The site on HicA, a toxin from a Sphingobacteriaceae toxin-antitoxin system, posed a problem of mixed chemistry. Acidic side chains on a helix lay near lysines on loops, with exposed leucine and phenylalanine among them. A binder had to cover the greasy groups while finding partners for the charged and polar ones.

The target sequence was: MIPLTQSSLDKLESLFNDLGYKLRLEKGSFRTGACMLQNAKVVVINKFSTVDMKVLSLLQILQTIEVDDNLIQDKLKTFYQNIKKIKSTV

The starting antibody Fv was: VH: EVQLVESGGGLVQPGGSLRLSCAASGFTFSDYNMNWVRQAPGKGLEWVGEILSKKYSYTTHYAESVKGRFTISRDDSKNSLYLQMNSLKTEDTAVYYCAREDTYYDDGGQRDTGLDPWGQGTTVTVSS VL: DIVMTQTPLSLSVTPGQPASISCKSSQSLLNGQGYYALNWVLQKPGQSPQRLIYEASNRHSGVPDRFSGSGSGTDFTLKISRVEAEDVGVYYCMQVYDEDTFGQGTKLEIK

Predicted complex (target, then binder):
């Protein structure tokens, strides 16, 4: 399991950027830490959500998209492989 | 020294345009969200808008009074923030400040500690 | 839109005496991270604004301890325990829960 920390959040945000997603940081009261706008490469992050909620929401969104490993920068490849490994050990 | 310096103010006619600049130094400009705030003569402070960092796709938000007329942009390679003002009105007459959204991290995440620093301001006068 | 209402709009204080400024918001400023998104800003005569208080009660570095912030929900207060000549200026509360909004300002003068 990856840590629910600011470091993991930063890496997830970088990963979505590598995959071509626009991150929008918005103030609001929606329940999740983040959501994806349908039919667009836009992920909306709830500014006032806690770090653990943001990380869990981004991980959930990551499971719903097709990932091209070739887009991922080298410094994030180990982080991404750990996410894939955790997912596969269910 | 963290510093912001505004420029580009002047006298302009109603319906005209003006572009303000804000030069940043002493911090990693690309990491910070930036704001414009104005103050009409003898009046209080009014938030104009913001532009977020590159991480958040340079998303902008505007006060309703300026939406559709003002555009905030930034050039991280020049450590510069811009305010393009179009269709100017006499009520846009003010001192315009740029300000940095300051932040810190704790167990709950990233937290804003207010606008710091502020620049010295640049004066825009819209008069026929 | 969140409305910020300050009272009084003008305050005249004898040096050494306390001062109190009220700020009320049209909705709660408690955010999902568990803090109040309310700041206090001072503008001294002829100067740019400067930060005083964040999260309703936290003094920014270099702010004298005679300044204190308190409050919760929609009701917030800035107190100066002993007003000094250098404290003259206009005090603004500022909500940062939504798109930023200032109160009208409170002008503090020495009597």
């Amino acid at each position: 399991m990856i840590p629910l920390t600011q470091s993991s959040l930063d890496k997830l945000e970088s990963l979505f950027n590598d995959l071509g997603y626009k991150l929008r940081l918005e103030k609001g009261s929606f329940r999740t830490g983040a959501c994806m706008l349908q039919n667009a490469k836009v992920v909306v992050i709830n500014k006032f959500s806690t770090v653990d909620m943001k990380v869990l929401s981004l991980l959930q969104i990551l499971q719903t998209i097709e990932v091209d490993d070739n887009l991922i920068q080298d410094k994030l490849k180990t982080f991404y492989q750990n996410i894939k490994k955790i997912k596969s050990t269910v | 020294e963290v510093q912001l310096v505004e420029s580009g103010g002047g006298l302009v006619q109603p319906g005209g345009s003006l572009r303000l600049s804000c030069a940043a130094s002493g911090f990693t400009f690309s990491d910070y969200n930036m704001n414009w705030v104005r103050q009409a003569p003898g009046k209080g402070l009014e938030w104009v808008g913001e532009i977020l960092s590159k991480k958040y796709s340079y998303t902008t938000h505007y006060a309703e009074s300026v939406k559709g007329r003002f555009t905030i942009s930034r050039d991280d390679s020049k450590n510069s923030l811009y305010l393009q003002m179009n269709s100017l009105k006499t009520e846009d007459t003010a001192v315009y400040y740029c300000a940095r959204e300051d932040t810190y991290y704790d167990d709950g995440g990233q937290r804003d500690t207010g606008l710091d620093p502020w620049g010295q301001g640049t004066t825009v006068t819209v008069s026929s | 839109d969140i409305v910020m209402t300050q009272t009084p709009l003008s305050l005249s204080v004898t040096p050494g005496q306390p001062a109190s400024i009220s700020c009320k918001s049209s909705q709660s400023l408690l955010n999902g991270q568990g803090y109040y998104a309310l700041n206090w800003v001072l503008q001294k005569p002829g100067q740019s604004p400067q930060r005083l208080i964040y999260e309703a009660s936290n003094r920014h570095s270099g702010v004298p301890d005679r300044f204190s912030g308190s409050g919760s929900g929609t009701d917030f207060t800035l107190k100066i325990s002993r007003v000094e000549a250098e404290d003259v200026g206009v005090y603004y509360c500022m909500q940062v829960y939504d798109e930023d909004t200032f109160g009208q300002g409170t002008k503090l003068e020495i009597k």

Binder residues are marked HC for the heavy chain or LC for the light chain, and numbering is sequential along each chain. All structures and binding outcomes here were predicted by computation, and none was measured. Each mutant carried one substitution and was compared with the parent, meaning the best design up to that point.

The predicted grip of the LC p.Gly32Arg mutant on the target loosened. In CDR-L1, LC Gly32 had only grazed target Phe48, and the mutant could not be placed reliably. Its neighbors, LC Asn31 and LC Gln33, both lay against that ring, so a long, charged side chain may have crowded a close-fitting loop.

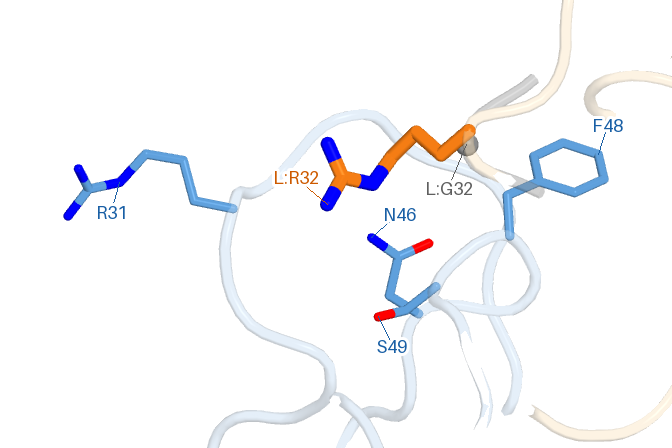
LC p.Gly32Arg is laid onto the parent's pose, with the old residue in gray, the new side chain in orange, and target Arg31, Asn46, Phe48 and Ser49 in blue. Each close-up shows one of several predicted models, with close polar atoms joined by dashes; the discussion ignores those that don't recur across predictions.

According to the prediction, HC p.Ser57Gly made the binder worse at holding the target. This CDR-H2 serine had formed a hydrogen bond to the backbone of target Leu23. No dependable pose emerged for the mutant, but glycine lacks the hydroxyl and makes a loop more flexible, and either change could have contributed.

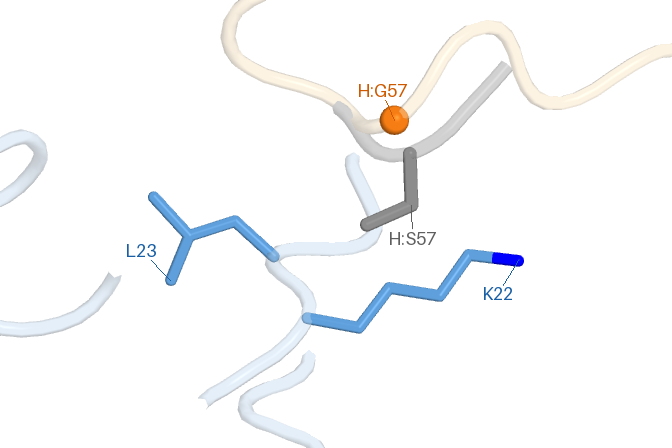
HC p.Ser57Gly is shown beside target Lys22 and Leu23.

When HC p.Tyr105Asp was modeled, it appeared to impair binding severely. The CDR-H3 tyrosine had rested against target Gln6, whereas the mutant's placement was uncertain. The substitution both removed a ring and put a negative charge near target Asp10, and this mutant alone could not separate those effects.

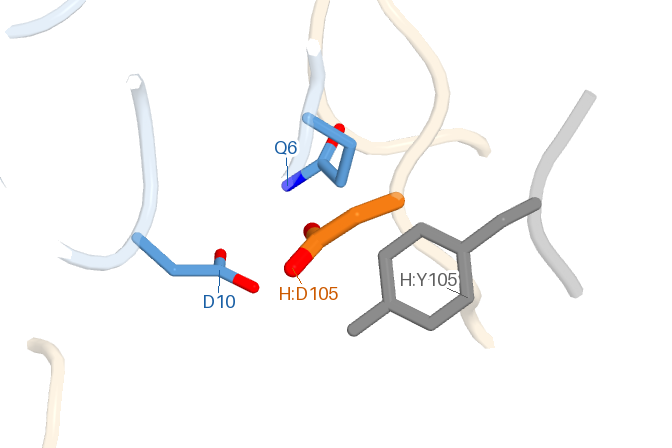
HC p.Tyr105Asp is overlaid on the parent's pose near target Gln6 and Asp10.

For the HC p.Tyr56Glu mutant, binding was expected to deteriorate. In CDR-H2, the tyrosine had hydrogen-bonded to target Glu13 and leaned on target Leu25. The new contacts could not be established, but glutamate would plausibly repel the acidic partner and cover the leucine poorly.

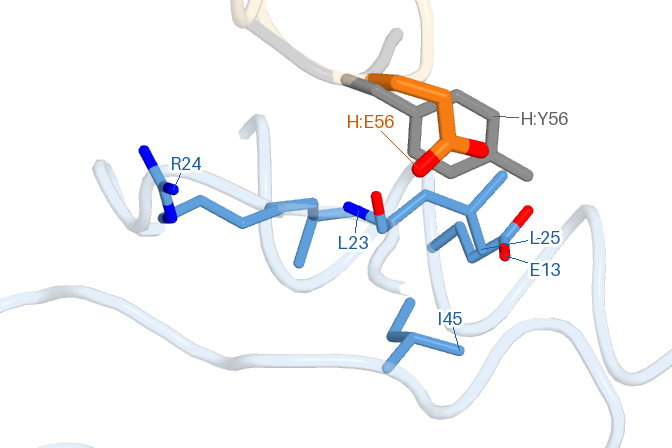
HC p.Tyr56Glu is laid onto the parent's pose among target Glu13, Leu23, Arg24, Leu25 and Ile45.

The HC p.Glu101Asp mutant registered a steep drop in predicted affinity. The CDR-H3 glutamate had made a salt bridge with target Lys47, and the mutant yielded no trustworthy pose. Aspartate keeps the charge but is one methylene shorter, which suggested that reach mattered here.

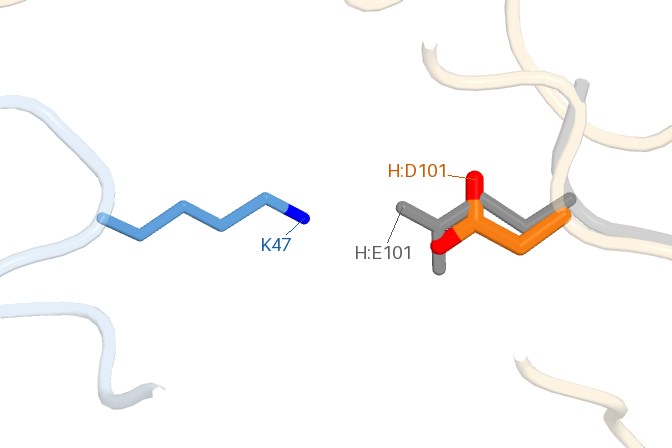
HC p.Glu101Asp is overlaid on the parent's pose beside target Lys47.

Computed affinity after HC p.Tyr105Asn stood about level with that of the parent, which remained the starting design. Asparagine only brushed target Gln6, where the tyrosine had packed against it. The ring therefore seemed dispensable, and because asparagine and aspartate are similar in size, charge became the likelier cause of the earlier loss at this position.

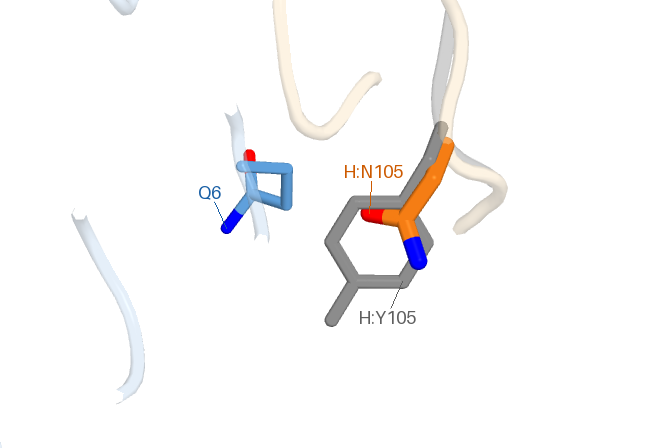
HC p.Tyr105Asn is shown with target Gln6.

The modeled grip of the HC p.Asp112Phe mutant tightened. The CDR-H3 aspartate had formed a salt bridge with target Lys47, while phenylalanine lay against target Lys27, Lys47 and Phe48. Lysine has a hydrocarbon stem beneath its charged tip, and with HC Glu101 already pairing with target Lys47, covering nonpolar surface may have been worth more than another acid.

The pose also shifted. HC Glu101 gained packing with target Lys47, HC Arg111 met target Thr50, and HC Gln110 made a backbone hydrogen bond with target Val51. Meanwhile, HC Leu52, Ser57 and His61 lost their respective contacts with target Leu25, Leu23 and Glu26. This mutant became the parent.

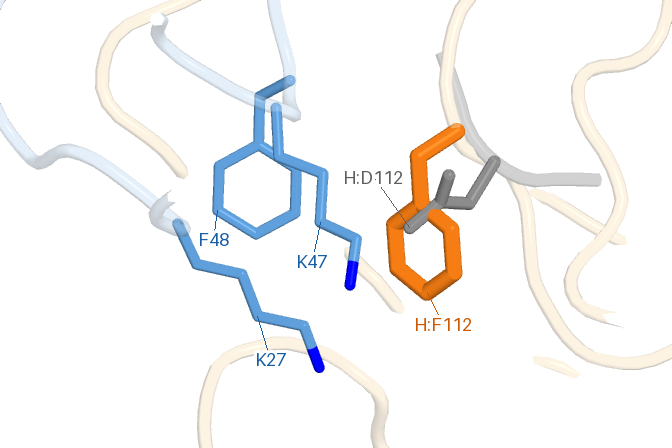
HC p.Asp112Phe is shown with target Lys27, Lys47 and Phe48, the old binder laid onto the new pose.

By the prediction, LC p.Ala37Arg left the binder far worse at holding the target. The small CDR-L1 alanine had sat against target Phe48, and no reliable arrangement was found with arginine. A bulky cation probably fitted badly into a space suited to a methyl group, especially with target Lys47 nearby.

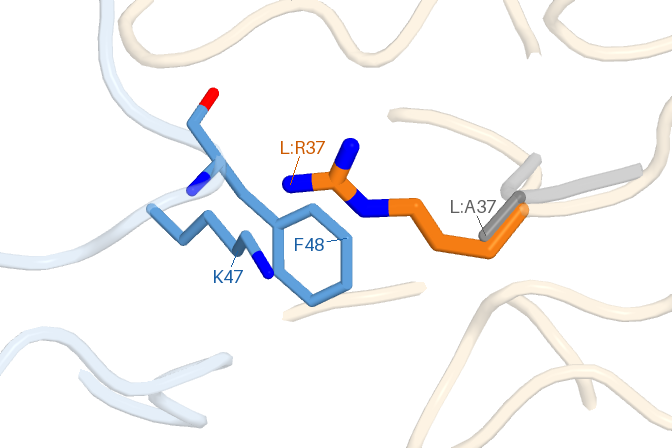
LC p.Ala37Arg is overlaid on the parent's pose beside target Lys47 and Phe48.

In the model, HC p.Ser53Ile appeared to enhance binding. Neither residue at this CDR-H2 position kept steady contact with the target, but the pose shifted. HC Leu52, Ser57 and His61 regained their contacts with target Leu25, Leu23 and Glu26. The salt bridge from HC Lys55 to target Asp10 disappeared, as did the packing of HC Glu101 on target Lys47 and the bond from HC Gln110 to target Val51.

The benefit was presumably indirect, perhaps because the branched isoleucine steadied the loop. This mutant became the parent, carrying HC p.Asp112Phe forward with it.

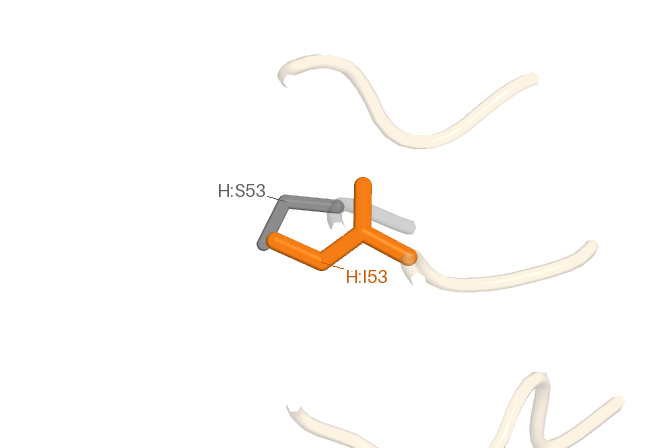
HC p.Ser53Ile is shown with no target residue close enough to draw.

For HC p.Gly109Asn, the calculation indicated that binding deteriorated. The CDR-H3 glycine had skimmed target Gln6 and Val51. Asparagine pressed against target Thr50 and hydrogen-bonded to the backbone of Val51, while LC Gln33 gained a bond to the backbone of target Ser49. However, HC Gly108 lost its backbone hydrogen bond with target Val51. Glycine may have permitted a loop shape worth more than the added contacts.

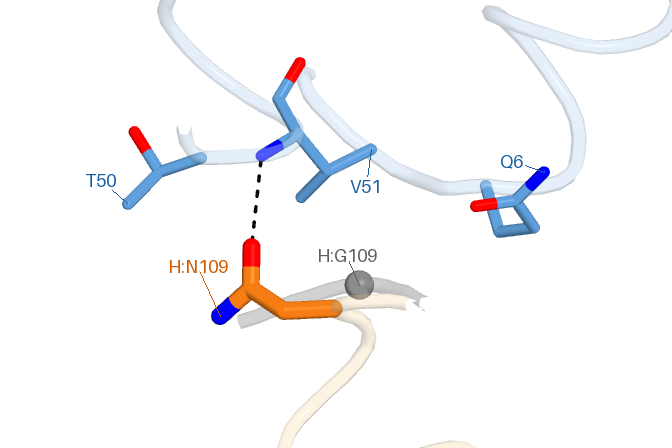
HC p.Gly109Asn is shown with target Gln6, Thr50 and Val51.

The LC p.Tyr97Phe mutant registered essentially flat predicted affinity. Both rings at this CDR-L3 position made only glancing contact with target Lys27 and Phe48, so the hydroxyl seemed to contribute little. HC Lys55 recovered its salt bridge with target Asp10 without evident benefit, and the parent was retained.

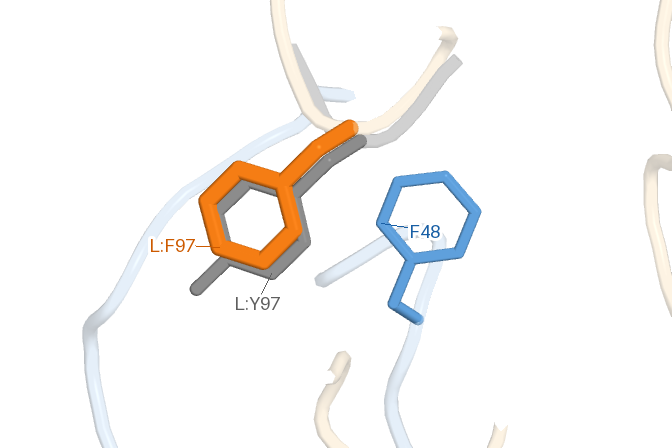
LC p.Tyr97Phe is shown beside target Phe48.

Predicted affinity after HC p.Leu52Glu stood far below that of the parent. The CDR-H2 leucine had nestled against target Leu25, which glutamate scarcely reached. HC Ser57, His61 and Tyr105 also lost their contacts with target Leu23, Glu26 and Gln6. Salt bridges appeared from HC Glu50 to target Lys47 and from HC Lys55 to target Asp10, along with a backbone bond between HC Gly108 and target Asp52. These apparently could not offset placing a charge at a hydrophobic contact.

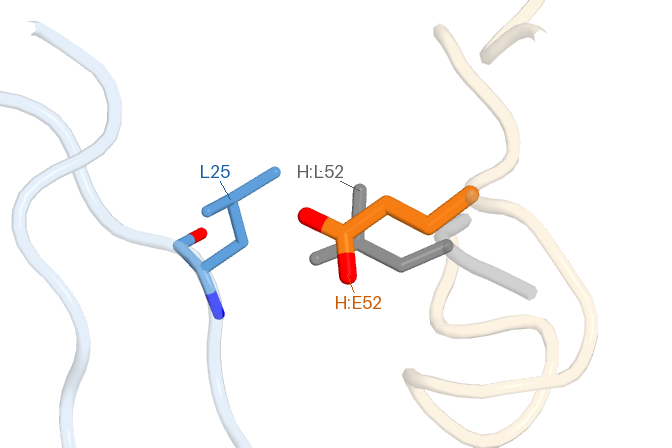
HC p.Leu52Glu is shown beside target Leu25.

The computed grip of the HC p.Gly109Leu mutant loosened greatly. Leucine packed against target Val51, which glycine had only brushed, and HC Lys55 and LC Gln33 gained polar contacts with target Asp10 and Ser49. Yet HC Phe112 came away from target Leu25, and LC Gln33 from target Thr50. As with asparagine, the backbone bond between HC Gly108 and target Val51 was lost, strengthening the inference that a side chain here disturbed the loop's fit.

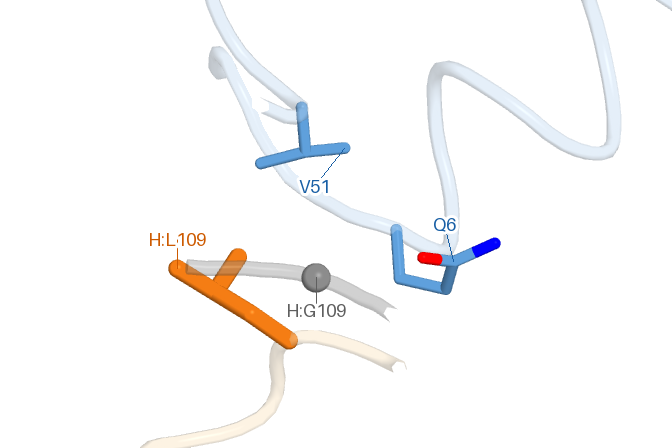
HC p.Gly109Leu is shown with target Gln6 and Val51.

According to the prediction, HC p.Tyr105Asp, now made in the current parent, left the binder much worse at holding the target. The tyrosine's packing on target Gln6 gave way to no lasting contact. HC Ser57 lost its bond to target Leu23, and LC Gln33 its packing on target Ser49 and Thr50. Since asparagine had been tolerated in the starting design, negative charge near the acidic helix again seemed the likely cause.

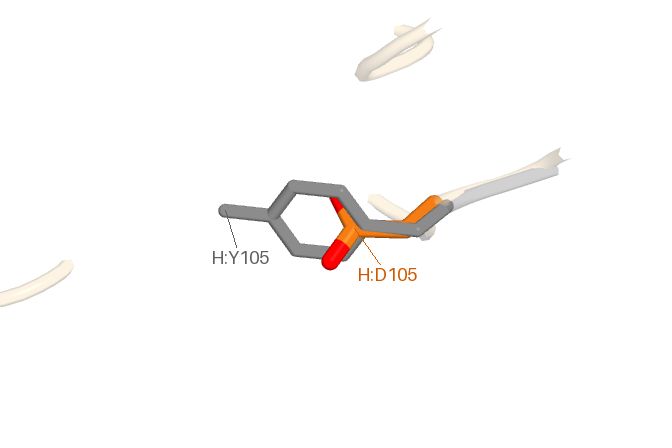
HC p.Tyr105Asp is shown with the old binder laid onto the new pose and no target residue near enough to draw.

Once modeled, HC p.Ser57Lys appeared to impair binding severely. Serine had fitted against target Lys22 while bonding to the backbone of target Leu23. The lysine instead met target Thr50 in a different pose. Its length, and possibly repulsion from target Lys22, may have made the original arrangement untenable.

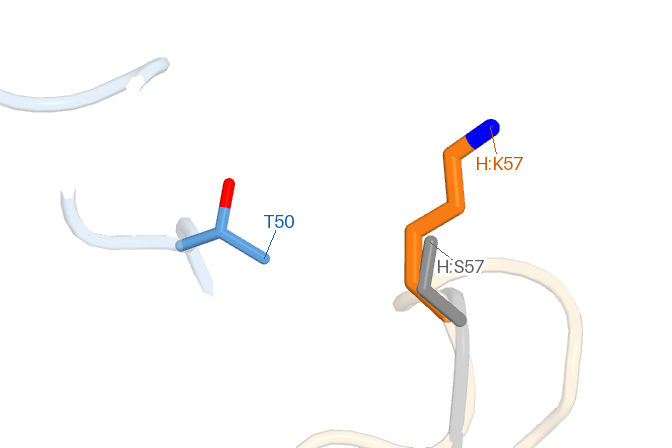
HC p.Ser57Lys is shown with target Thr50, the old binder laid onto the new pose.

For the HC p.Ser57Leu mutant, binding was expected to deteriorate sharply. No convincing pose replaced the one in which serine met target Lys22 and Leu23. Leucine is uncharged, so repulsion could not explain every loss here. Taken together, glycine, lysine and leucine pointed to a need for a small side chain able to form a hydrogen bond.

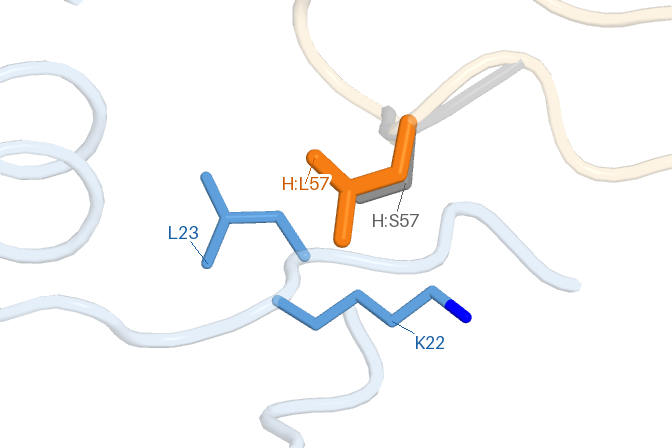
HC p.Ser57Leu is overlaid on the parent's pose beside target Lys22 and Leu23.

The HC p.Tyr56Gln mutant registered a large fall in predicted affinity. Tyrosine had hydrogen-bonded to target Glu13 and lain across Glu13, Leu23 and Leu25. Glutamine ended up against target Phe48 in a different pose. An amide can form hydrogen bonds, but it apparently could not replace the ring's reach and broad surface.

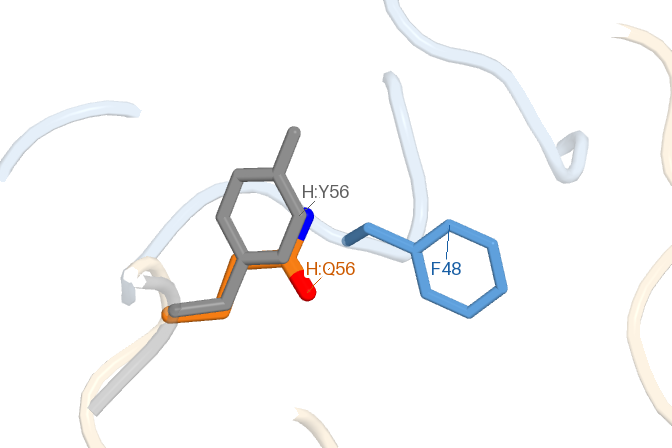
HC p.Tyr56Gln is shown with target Phe48, the old binder laid onto the new pose.

Modeled affinity after HC p.Tyr56Phe stood far below that of the parent. The ring left target Glu13, Leu23 and Leu25 for target Phe48 and Ser49. HC Leu52, HC Ser57 and LC Asp98 also lost their contacts with target Leu25, Leu23 and Lys27. Only a hydroxyl had been removed, suggesting that its bond to target Glu13 helped hold the ring in place.

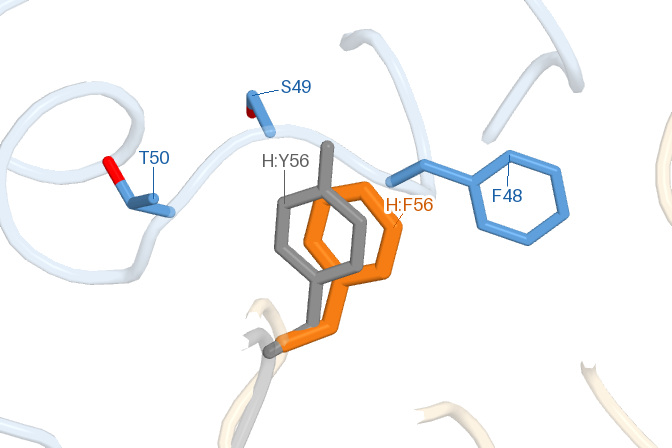
HC p.Tyr56Phe is shown with target Phe48, Ser49 and Thr50, the old binder laid onto the new pose.

The best design overall combined HC p.Ser53Ile with HC p.Asp112Phe and was predicted to bind far better than the start, through a confidently modeled interface.

Its sequence was: VH: EVQLVESGGGLVQPGGSLRLSCAASGFTFSDYNMNWVRQAPGKGLEWVGEILIKKYSYTTHYAESVKGRFTISRDDSKNSLYLQMNSLKTEDTAVYYCAREDTYYDDGGQRFTGLDPWGQGTTVTVSS VL: DIVMTQTPLSLSVTPGQPASISCKSSQSLLNGQGYYALNWVLQKPGQSPQRLIYEASNRHSGVPDRFSGSGSGTDFTLKISRVEAEDVGVYYCMQVYDEDTFGQGTKLEIK

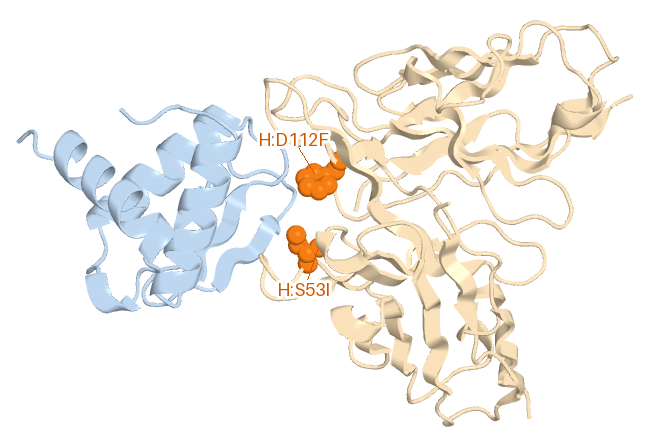
The whole final complex is shown with the target in pale blue, the binder in pale orange, and the side chains from HC p.Ser53Ile and HC p.Asp112Phe as orange spheres.

Against target Glu13 and the strand from Lys22 to Leu25, the predictions favored a closely fitted CDR-H2: hydrophobic HC Leu52, both the ring and hydroxyl of HC Tyr56, and small, polar HC Ser57, with HC Ile53 apparently helping indirectly. At target Lys47, they favored the full reach of HC Glu101 for the salt bridge and aromatic HC Phe112 for packing, the latter also covering target Leu25. Glycine was preferred at HC 109, beside the backbone bond to target Val51. LC Asn31, Gln33 and the small Ala37 lay around target Phe48, while LC Asp98 and Asp100 held target Lys27, although of these only the alanine was varied.

The predictions disfavored acids at HC 52, 56 and 105, a shorter acid at HC 101, bulk at HC 57 and 109, and arginine at LC 32 and 37. They tolerated neutral asparagine at HC 105 and phenylalanine at LC 97. On the whole, they favored covering the target's nonpolar surface while keeping well-placed hydrogen bonds, and added contacts alone did not ensure stronger predicted binding.